An antibody Fv against an Mrr-like N-terminal domain

The starting design is an antibody Fv that sits across helices and neighboring loops of its target, a bacterial protein containing a restriction system Mrr-like N-terminal domain. All structures and outcomes here come from computation, and no affinity has been measured.

Target: MQKNSTKIANFSVNDLILFCIHSIVLNSEQCSFERLVKECFTLFPDTLKFSRYPIWPDSRKLDRPLRALRSEKLIIGDSKNYFILTKTGEEKALEVAKSLRQGKLL

Starting design: VH: EVQLVQSGAEVKKPGESLKISCKGSGYDFEFSATSWVRQMPGKGLEWMGFIVPFLSTTNYAPSFQGQVTISADKSISTAYLQWSSLKASDTAMYYCARKRLRGGSNAFASWGQGTLVTVSS VL: DIQMTQSPSSLSASVGDRVTITCRASQSIILFLAWYQQKPGKAPKLLIYAASSLESGVPSRFSGSGSGTDFTLTISSLQPEDFATYYCQQFFNTPSTFGQGTKVEIK

Folding the sequences together gives this model.
Amino acid sequence: MQKNSTKIANFSVNDLILFCIHSIVLNSEQCSFERLVKECFTLFPDTLKFSRYPIWPDSRKLDRPLRALRSEKLIIGDSKNYFILTKTGEEKALEVAKSLRQGKLL
Amino acid sequence: EVQLVQSGAEVKKPGESLKISCKGSGYDFEFSATSWVRQMPGKGLEWMGFIVPFLSTTNYAPSFQGQVTISADKSISTAYLQWSSLKASDTAMYYCARKRLRGGSNAFASWGQGTLVTVSS
Amino acid sequence: DIQMTQSPSSLSASVGDRVTITCRASQSIILFLAWYQQKPGKAPKLLIYAASSLESGVPSRFSGSGSGTDFTLTISSLQPEDFATYYCQQFFNTPSTFGQGTKVEIK
């Protein structure tokens, strides 16, 4: 029996979203809100899927996590422009990336 | 301490192949973008492209697409810049650099010492 | 592609002078701009990131300002070790283009 959803469940949604922001900017793209929705839904669909329409992302599920990440000073910016990582945000995102790689979830 | 150490200077003839290297240490090479920058004699800096080993992505500036190959071996934390057939116009200093992302600090905070490539008949 | 235009291309200055170098982007790059110093035969050295943030270990006589399309590097009191070529670079879009450089020479 596979344990993929159990391993993902060991990461907060906030951590997974921070990782997505990191992946986008590391690849030299601007992290717009729409680009982040696409990345998060592509990599971690369970974080954003609608209950009744699981092939569609529910972008509203990013609101609280993004607020939390800004409050923790891990990112700056807003949904009308772009998100960027702080120094602390990059360090945390790297920790998440290493953990995901070590768990073979990427 | 973050360090990028490049392979030594090269003197080549037109038509020869070449692969130069950039070894990173003091950071997570696999999870970083390593970029290559050309500086022709007496000229400015030109961004050539980058590789992100973790994402398995390689991107080139349009003028360098098809002209060089950027690759990496994450097991030894080394990036490469490679020509299949050198031209005299490839004579330049070549730098590798690591991009840092903190707080809008998208900048090349760490640079290799450079590799001088001379291509002449 | 975003084009970065530096001004002036070169300047002559004396030790103690205030030096100002400008960089203009062909479109808004918000704050995604860095400044570098390069001495002959050496790799560039990061001075300023995010338009105005001073890199660790860089003397406080260096400062950056601007946002959007117009950016400035200022050296408040030029020192002998500051005679070099200075470059700006944008990190807003790929390809990540540099300005053509500004050579600061001793008068």

Residues are numbered sequentially along each chain, not by an antibody numbering scheme. Heavy-chain CDR-H1 lies along the target helix bearing Leu94, Lys98 and Arg101. CDR-H2 covers target Phe19 and Leu26 through Ser28, while CDR-H3 reaches from target Val25 to Leu85, Lys87 and Glu90. The light chain meets target loop residues Gln30, Tyr82 and Ile84. Each mutant is made from and compared with the working design, the best so far, which is initially the starting design.

The first mutant has asparagine in place of heavy-chain Asp28, phenylalanine in place of heavy-chain Leu55 and asparagine in place of light-chain Thr94. Asp28 rests on target Leu94 and forms a salt bridge with Lys98, Leu55 lies against target Asn27, and Thr94 grazes target Ser28. The combination is expected to reduce affinity sharply. The model cannot place it reliably on the target. Losing the charge pair may contribute, but the changes cannot be judged separately.

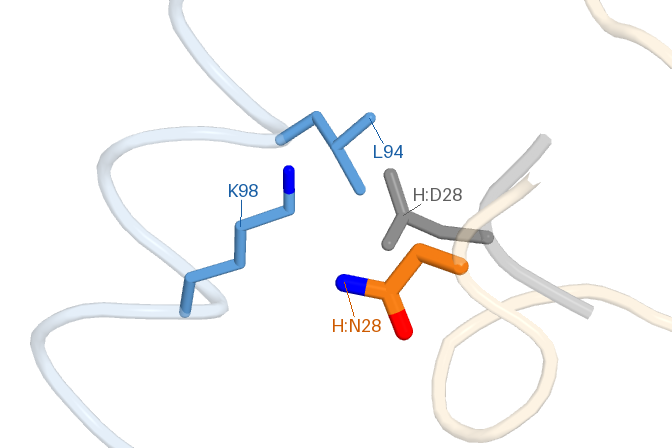
Asparagine in place of heavy-chain Asp28 near target Leu94 and Lys98, with the old side chain gray, the new one orange and the target's residues blue. Dashes in these pictures mark polar contacts in a single prediction; the text counts only contacts that most of the models share.

Tyrosine in place of heavy-chain Glu30 changes a residue that forms a salt bridge with target Arg101. This is predicted to weaken binding. No dependable pose emerges, and the likely cost is the negative charge that complements the arginine.

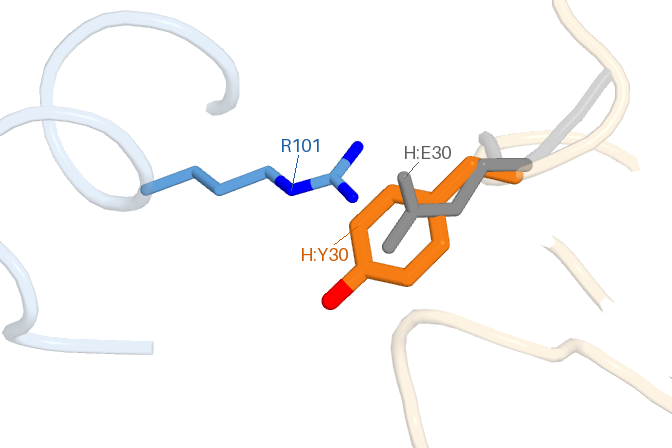
Tyrosine in place of heavy-chain Glu30, with target Arg101.

Another mutant puts serine in place of heavy-chain Phe31, isoleucine in place of heavy-chain Phe54 and leucine in place of light-chain Phe92. Phe31 lies on target Leu94, Ala97, Lys98 and Arg101, and Phe54 on target Phe19, Arg101 and Leu106. Phe92 contacts target Tyr82 and Gln30, hydrogen bonding to the latter through its backbone. The mutant is expected to be a much weaker binder. Its placement is uncertain, plausibly because so much aromatic surface disappears at once.

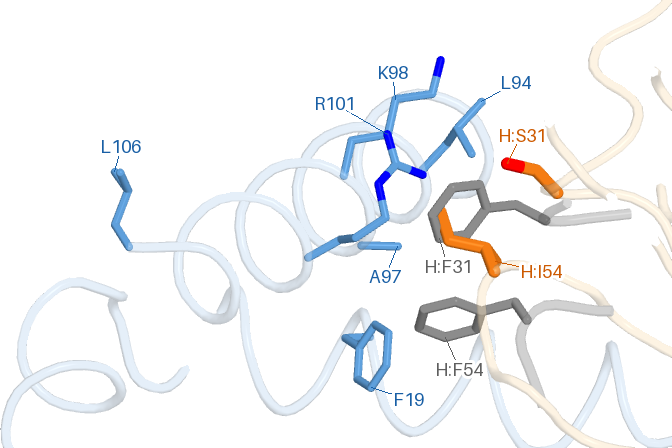
Serine and isoleucine in place of heavy-chain Phe31 and Phe54, with target Phe19, Leu94, Ala97, Lys98, Arg101 and Leu106.

Heavy-chain Leu101 nestles against target Val25 and Leu26. Phenylalanine in its place is expected to hurt affinity. The complex is no longer modelled with confidence. Both side chains are hydrophobic, so the difficulty may be fitting a broad, rigid ring where a branched chain sat.

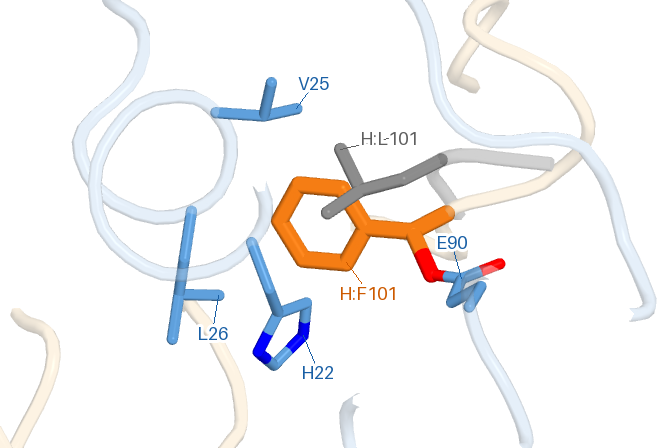
Phenylalanine in place of heavy-chain Leu101, with target His22, Val25, Leu26 and Glu90.

Valine in place of heavy-chain Gly103 comes at a point where CDR-H3 hydrogen bonds to target Leu85, backbone to backbone. Binding is predicted to weaken greatly. The model finds no convincing arrangement. Glycine permits close approach and unusual backbone angles, and valine probably interferes with one or both.

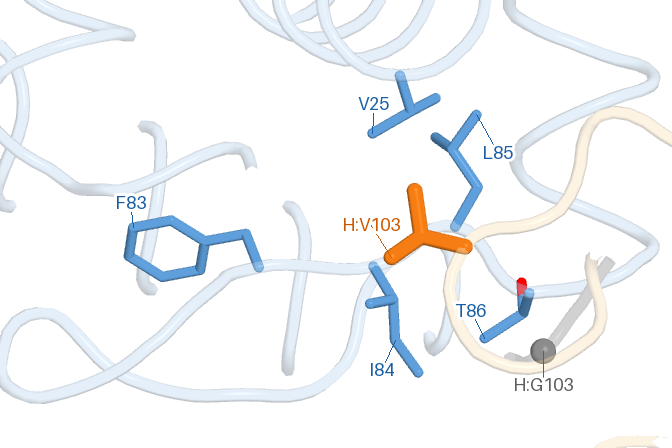
Valine in place of heavy-chain Gly103, overlaid on the working design's pose, with target Val25 and Phe83 through Thr86.

Light-chain Phe92, which rests on target Gln30 and Tyr82, next gives way to asparagine. The change is expected to reduce affinity. It leaves the pose in doubt. Asparagine could still offer the backbone hydrogen bond to Gln30, so the missing ring is the likelier explanation.

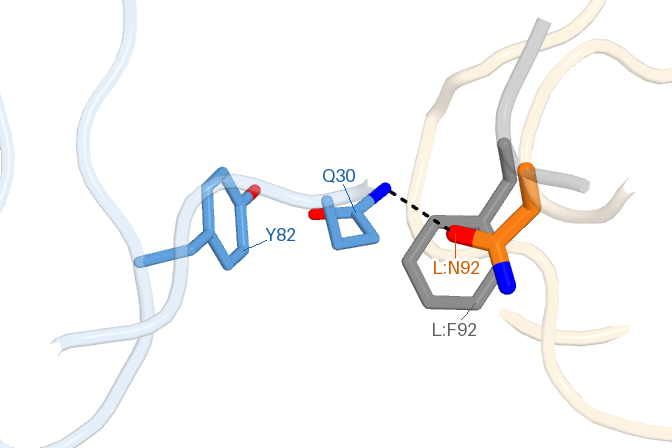
Asparagine in place of light-chain Phe92, with target Gln30 and Tyr82.

Serine in place of light-chain Ile30 changes another residue lying against target Tyr82. This is expected to enhance affinity, and the mutant becomes the working design. The serine has no lasting contact with the target, but the heavy chain gains some: Phe54 with target Ala97, Leu55 with target Ser23, and Gly104 with target Leu85 through a hydrogen bond between backbones. A smaller side chain at this edge may let the whole Fv settle more favorably.

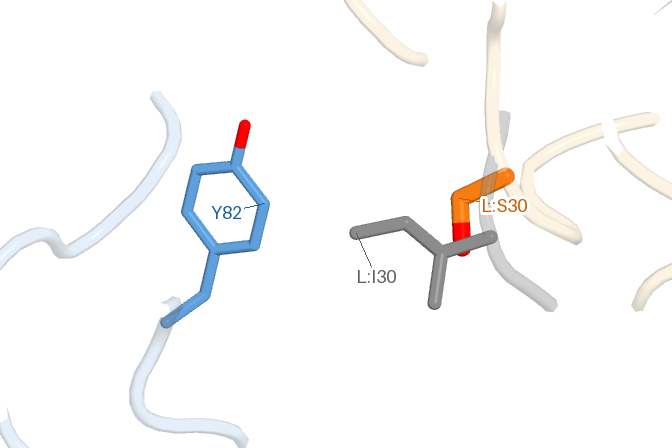
Serine in place of light-chain Ile30, with target Tyr82.

Heavy-chain Ala33 just brushes target Leu26. Proline in its place is expected to hurt binding badly. No reliable pose results. So light a contact hardly explains this; proline may instead distort CDR-H1, since it restricts the backbone and lacks an amide hydrogen.

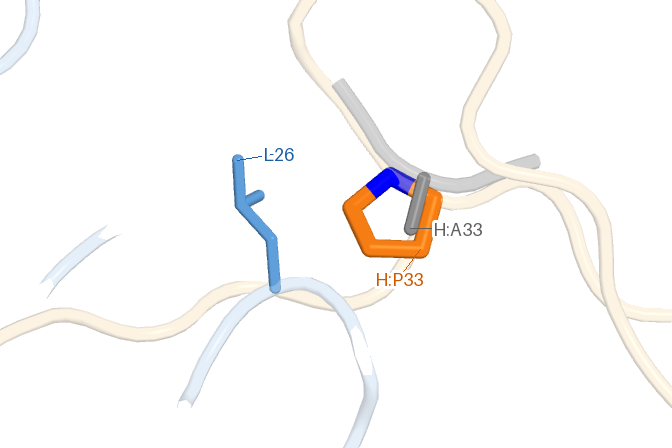
Proline in place of heavy-chain Ala33, with target Leu26.

Valine in place of heavy-chain Pro53 alters a CDR-H2 residue with no consistent target contact. Predicted binding is essentially unchanged, and the working design keeps its proline. The valine also stays clear of the target.

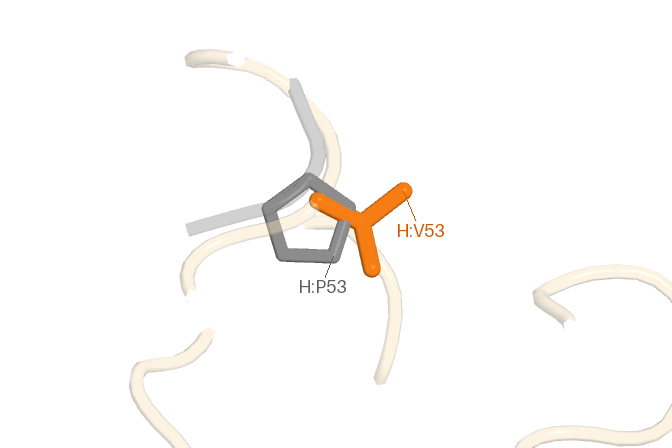
Valine in place of heavy-chain Pro53, with no target residue close enough to draw.

The next mutant has isoleucine in place of heavy-chain Phe31, and leucine in place of both heavy-chain Phe54 and Gly103. Phe31 still lies along the target's Leu94 to Arg101 stretch, Phe54 now touches target Phe19, Leu26, Ala97 and Leu106, and Gly103 skims target Ile84 and Leu85. A large reduction in affinity is expected. The mutant has no well-defined position on the target. Smaller hydrophobic groups may not replace the rings, though the valine result suggests that bulk at 103 could be enough to explain it.

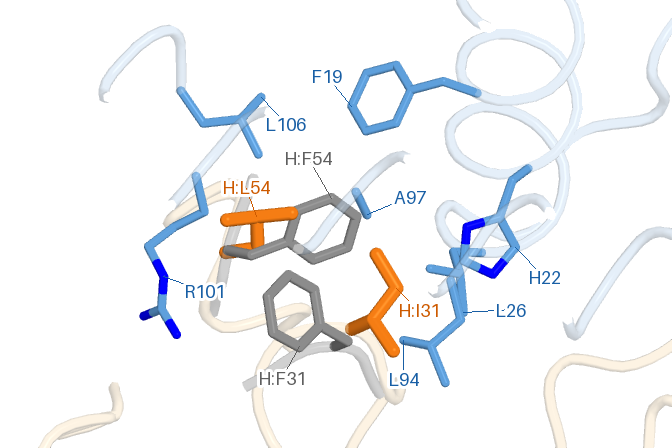
Isoleucine and leucine in place of heavy-chain Phe31 and Phe54, overlaid on the working design's pose, with target Phe19, Leu26, Leu94, Ala97, Arg101 and Leu106.

Isoleucine in place of heavy-chain Phe31 is also paired with alanine in place of heavy-chain Phe54 and leucine in place of light-chain Phe92. The heavy-chain rings share target Ala97, while Phe92 meets target Gln30 and Tyr82. This is expected to be a far weaker binder. Its pose is unresolved even with Gly103 intact, which points to the aromatic residues as a group.

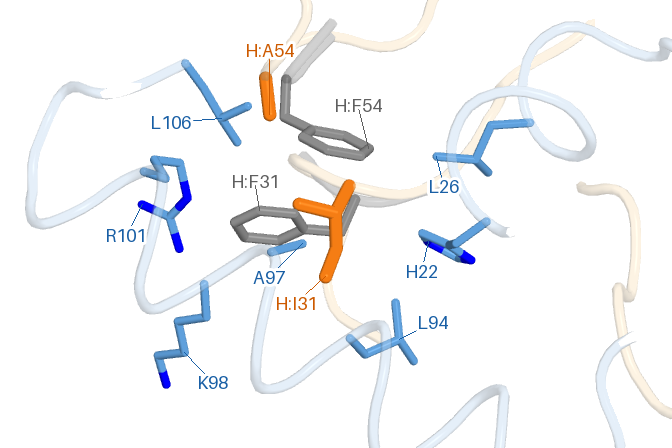
Isoleucine and alanine in place of heavy-chain Phe31 and Phe54, with target Leu26, Leu94, Ala97, Lys98, Arg101 and Leu106.

Arginine in place of heavy-chain Phe54 is a lone change at the ring touching target Phe19, Leu26, Ala97 and Leu106. It is predicted to weaken binding severely. The model cannot settle on a complex. Arginine probably suits this patch poorly, bringing a positive charge among hydrophobic residues and close to target Arg101.

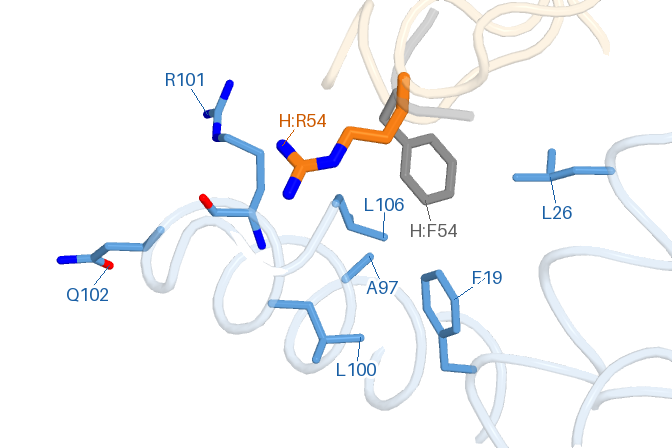
Arginine in place of heavy-chain Phe54, overlaid on the working design's pose, with target Phe19, Leu26, Ala97, Arg101 and Leu106.

A heavy-chain mutant combines glycine in place of Ser56, serine in place of Lys99 and tyrosine in place of Arg102. Ser56 has no regular target contact, and Lys99 hydrogen bonds to target Ser28 and the backbone of Val25 and Leu26. Arg102, which began with a salt bridge to target Glu90, now just sits near the like charge of target Lys87. Together the changes are predicted to strengthen binding, and all three enter the working design.

Tyr102 lies across target Leu85, Thr86, Lys87 and Glu90, while Gly56 and Ser99 have no stable target contacts. Heavy-chain Phe54 trades target Leu26 for Arg101, Leu55 moves from target Ser23 to Leu26 and Asn27, and Gly104 loses its bond to target Leu85. Replacing charge repulsion with aromatic packing is a plausible benefit, but no mutant isolates it.

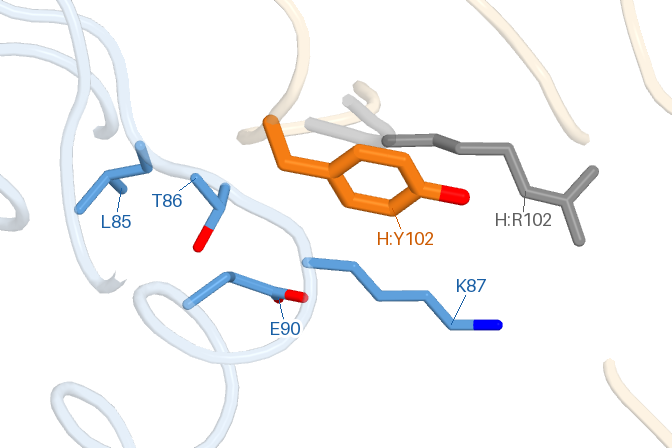
Tyrosine in place of heavy-chain Arg102, with target Leu85, Thr86, Lys87 and Glu90.

Methionine in place of heavy-chain Ala33 revisits the glancing contact with target Leu26. Affinity is expected to stay about the same, so alanine remains. Methionine reaches target Leu26 and Ser28, but heavy-chain Phe54 loses target Ala97 and Arg101, and the backbone hydrogen bond to target Gln30 passes from light-chain Phe91 to Phe92. The gains and losses may cancel. Room for methionine also suggests that proline's problem is its backbone rather than its size.

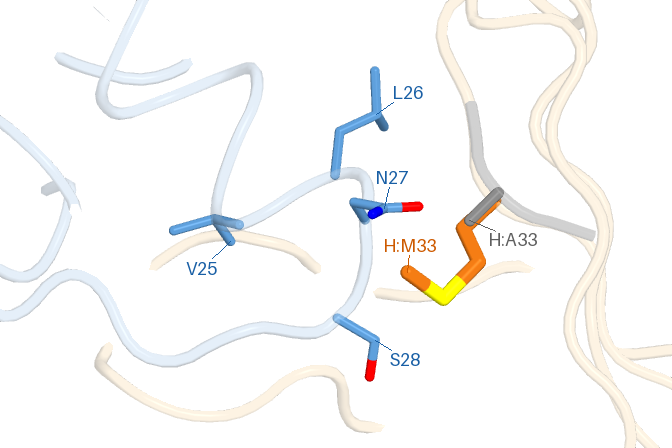
Methionine in place of heavy-chain Ala33, with target Val25, Leu26, Asn27 and Ser28.

Valine in place of heavy-chain Pro53, a residue still out of touch with the target, is tried on the current working design. Here it is expected to help binding, and it is carried forward. The valine makes no persistent target contact, so contacts do not explain the result. Its effect may depend on the changes adopted since its earlier test, including nearby Gly56.

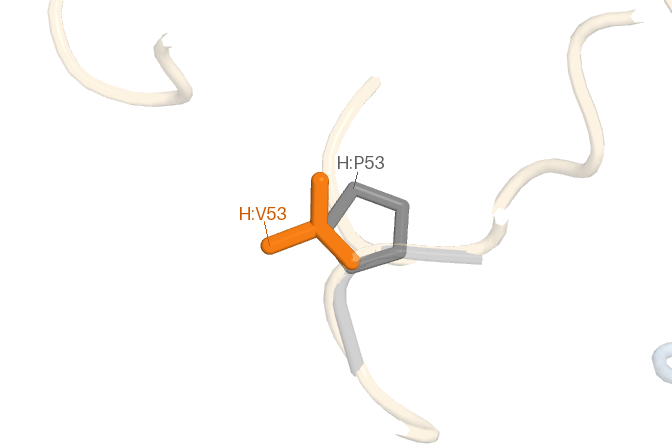
Valine in place of heavy-chain Pro53, with no target residue within drawing range.

Glycine in place of heavy-chain Ala33 comes with threonine in place of heavy-chain Phe54 and isoleucine in place of light-chain Phe32. Ala33 grazes target Leu26, Phe54 rests on target Phe19, Ala97 and Arg101, and Phe32 on target Gln30 and Tyr82. The set is expected to reduce affinity greatly. No trustworthy pose is found. Lost ring packing on both chains is a likely cause, though the individual contributions are unknown.

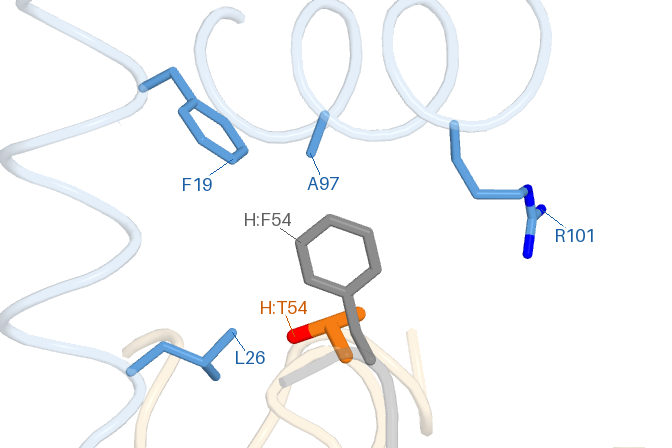
Threonine in place of heavy-chain Phe54, overlaid on the working design's pose, with target Phe19, Leu26, Ala97 and Arg101.

Heavy-chain Leu101 now touches target Glu90 as well as Val25 and Leu26. With arginine in its place, the mutant is expected to be a much weaker binder. Arginine keeps the Val25 and Leu26 contacts and adds a hydrogen bond to the Leu26 backbone, but it loses Glu90 and forms no salt bridge. The new bond probably cannot repay the cost of burying a charge. Taken with the phenylalanine result, this suggests a site suited to a medium-sized aliphatic side chain.

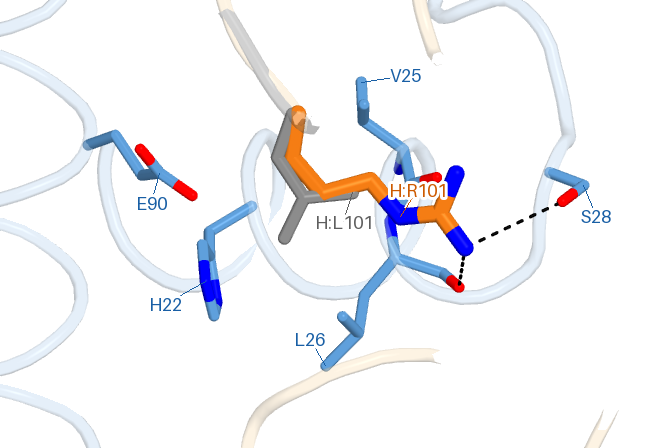
Arginine in place of heavy-chain Leu101, with target His22, Val25, Leu26, Ser28 and Glu90.

Another heavy-chain mutant has tyrosine in place of both Ser32 and Phe50, and glycine in place of Phe54. Ser32 lightly touches target Leu26, Phe50 lies on target Asn27 and Ser28, and Phe54 covers target Phe19, Ala97 and Arg101. Binding is predicted to weaken drastically. The model gives no credible placement. Removing the Phe54 ring may suffice, but crowding by either tyrosine cannot be excluded.

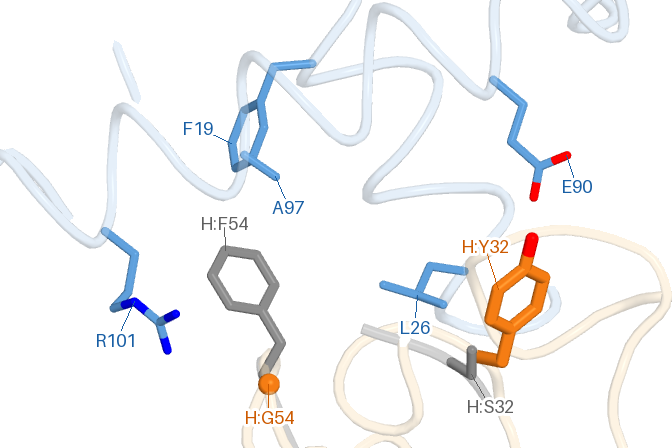
Glycine and tyrosine in place of heavy-chain Phe54 and Ser32, overlaid on the working design's pose, with target Phe19, Leu26, Glu90, Ala97 and Arg101.

The best design overall carries light-chain Ser30 and heavy-chain Val53, Gly56, Ser99 and Tyr102. Its interface is modelled with confidence, and it is expected to be a far stronger binder than the starting design.

Final design: VH: EVQLVQSGAEVKKPGESLKISCKGSGYDFEFSATSWVRQMPGKGLEWMGFIVVFLGTTNYAPSFQGQVTISADKSISTAYLQWSSLKASDTAMYYCARSRLYGGSNAFASWGQGTLVTVSS VL: DIQMTQSPSSLSASVGDRVTITCRASQSISLFLAWYQQKPGKAPKLLIYAASSLESGVPSRFSGSGSGTDFTLTISSLQPEDFATYYCQQFFNTPSTFGQGTKVEIK

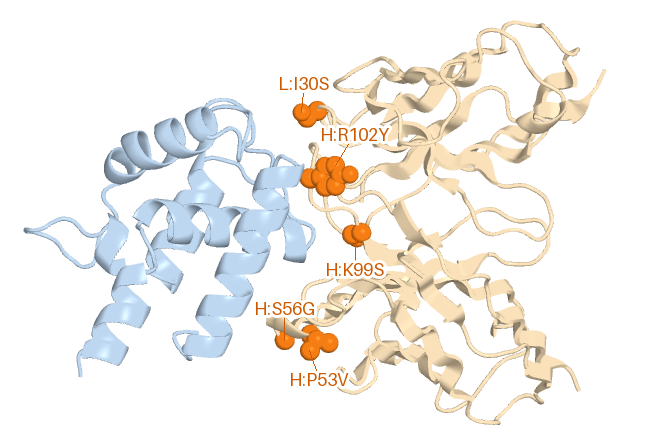
The whole final complex, with the target pale blue, the binder pale orange and side chains that differ from the start as orange spheres.

Against this target, the predictions favor a hydrophobic core with complementary charges beside it. Heavy-chain Phe31 and Phe54 cover the target surface formed by Phe19, Leu94, Ala97 and Arg101, while heavy-chain Asp28 and Glu30 pair with target Lys98 and Arg101. Single changes support the ring at 54 and the acid at 30; the evidence for 28 and 31 comes only from combinations. In CDR-H3, the predictions favor leucine at 101 against target Val25 and Leu26, and glycine at 103 against the backbone of target Leu85. Tyrosine at 102 fits beside target Lys87, although it was tested only with other changes. On the light chain, they favor aromatic packing on target Tyr82, most clearly from Phe92, and a small residue at 30.

The predictions argue against positive charge at heavy-chain 54 or 101, added bulk at 101 or 103, proline at 33, and removing several interface rings together. They do not simply reward more contacts: of the side chains carried forward, only heavy-chain Tyr102 steadily touches the target.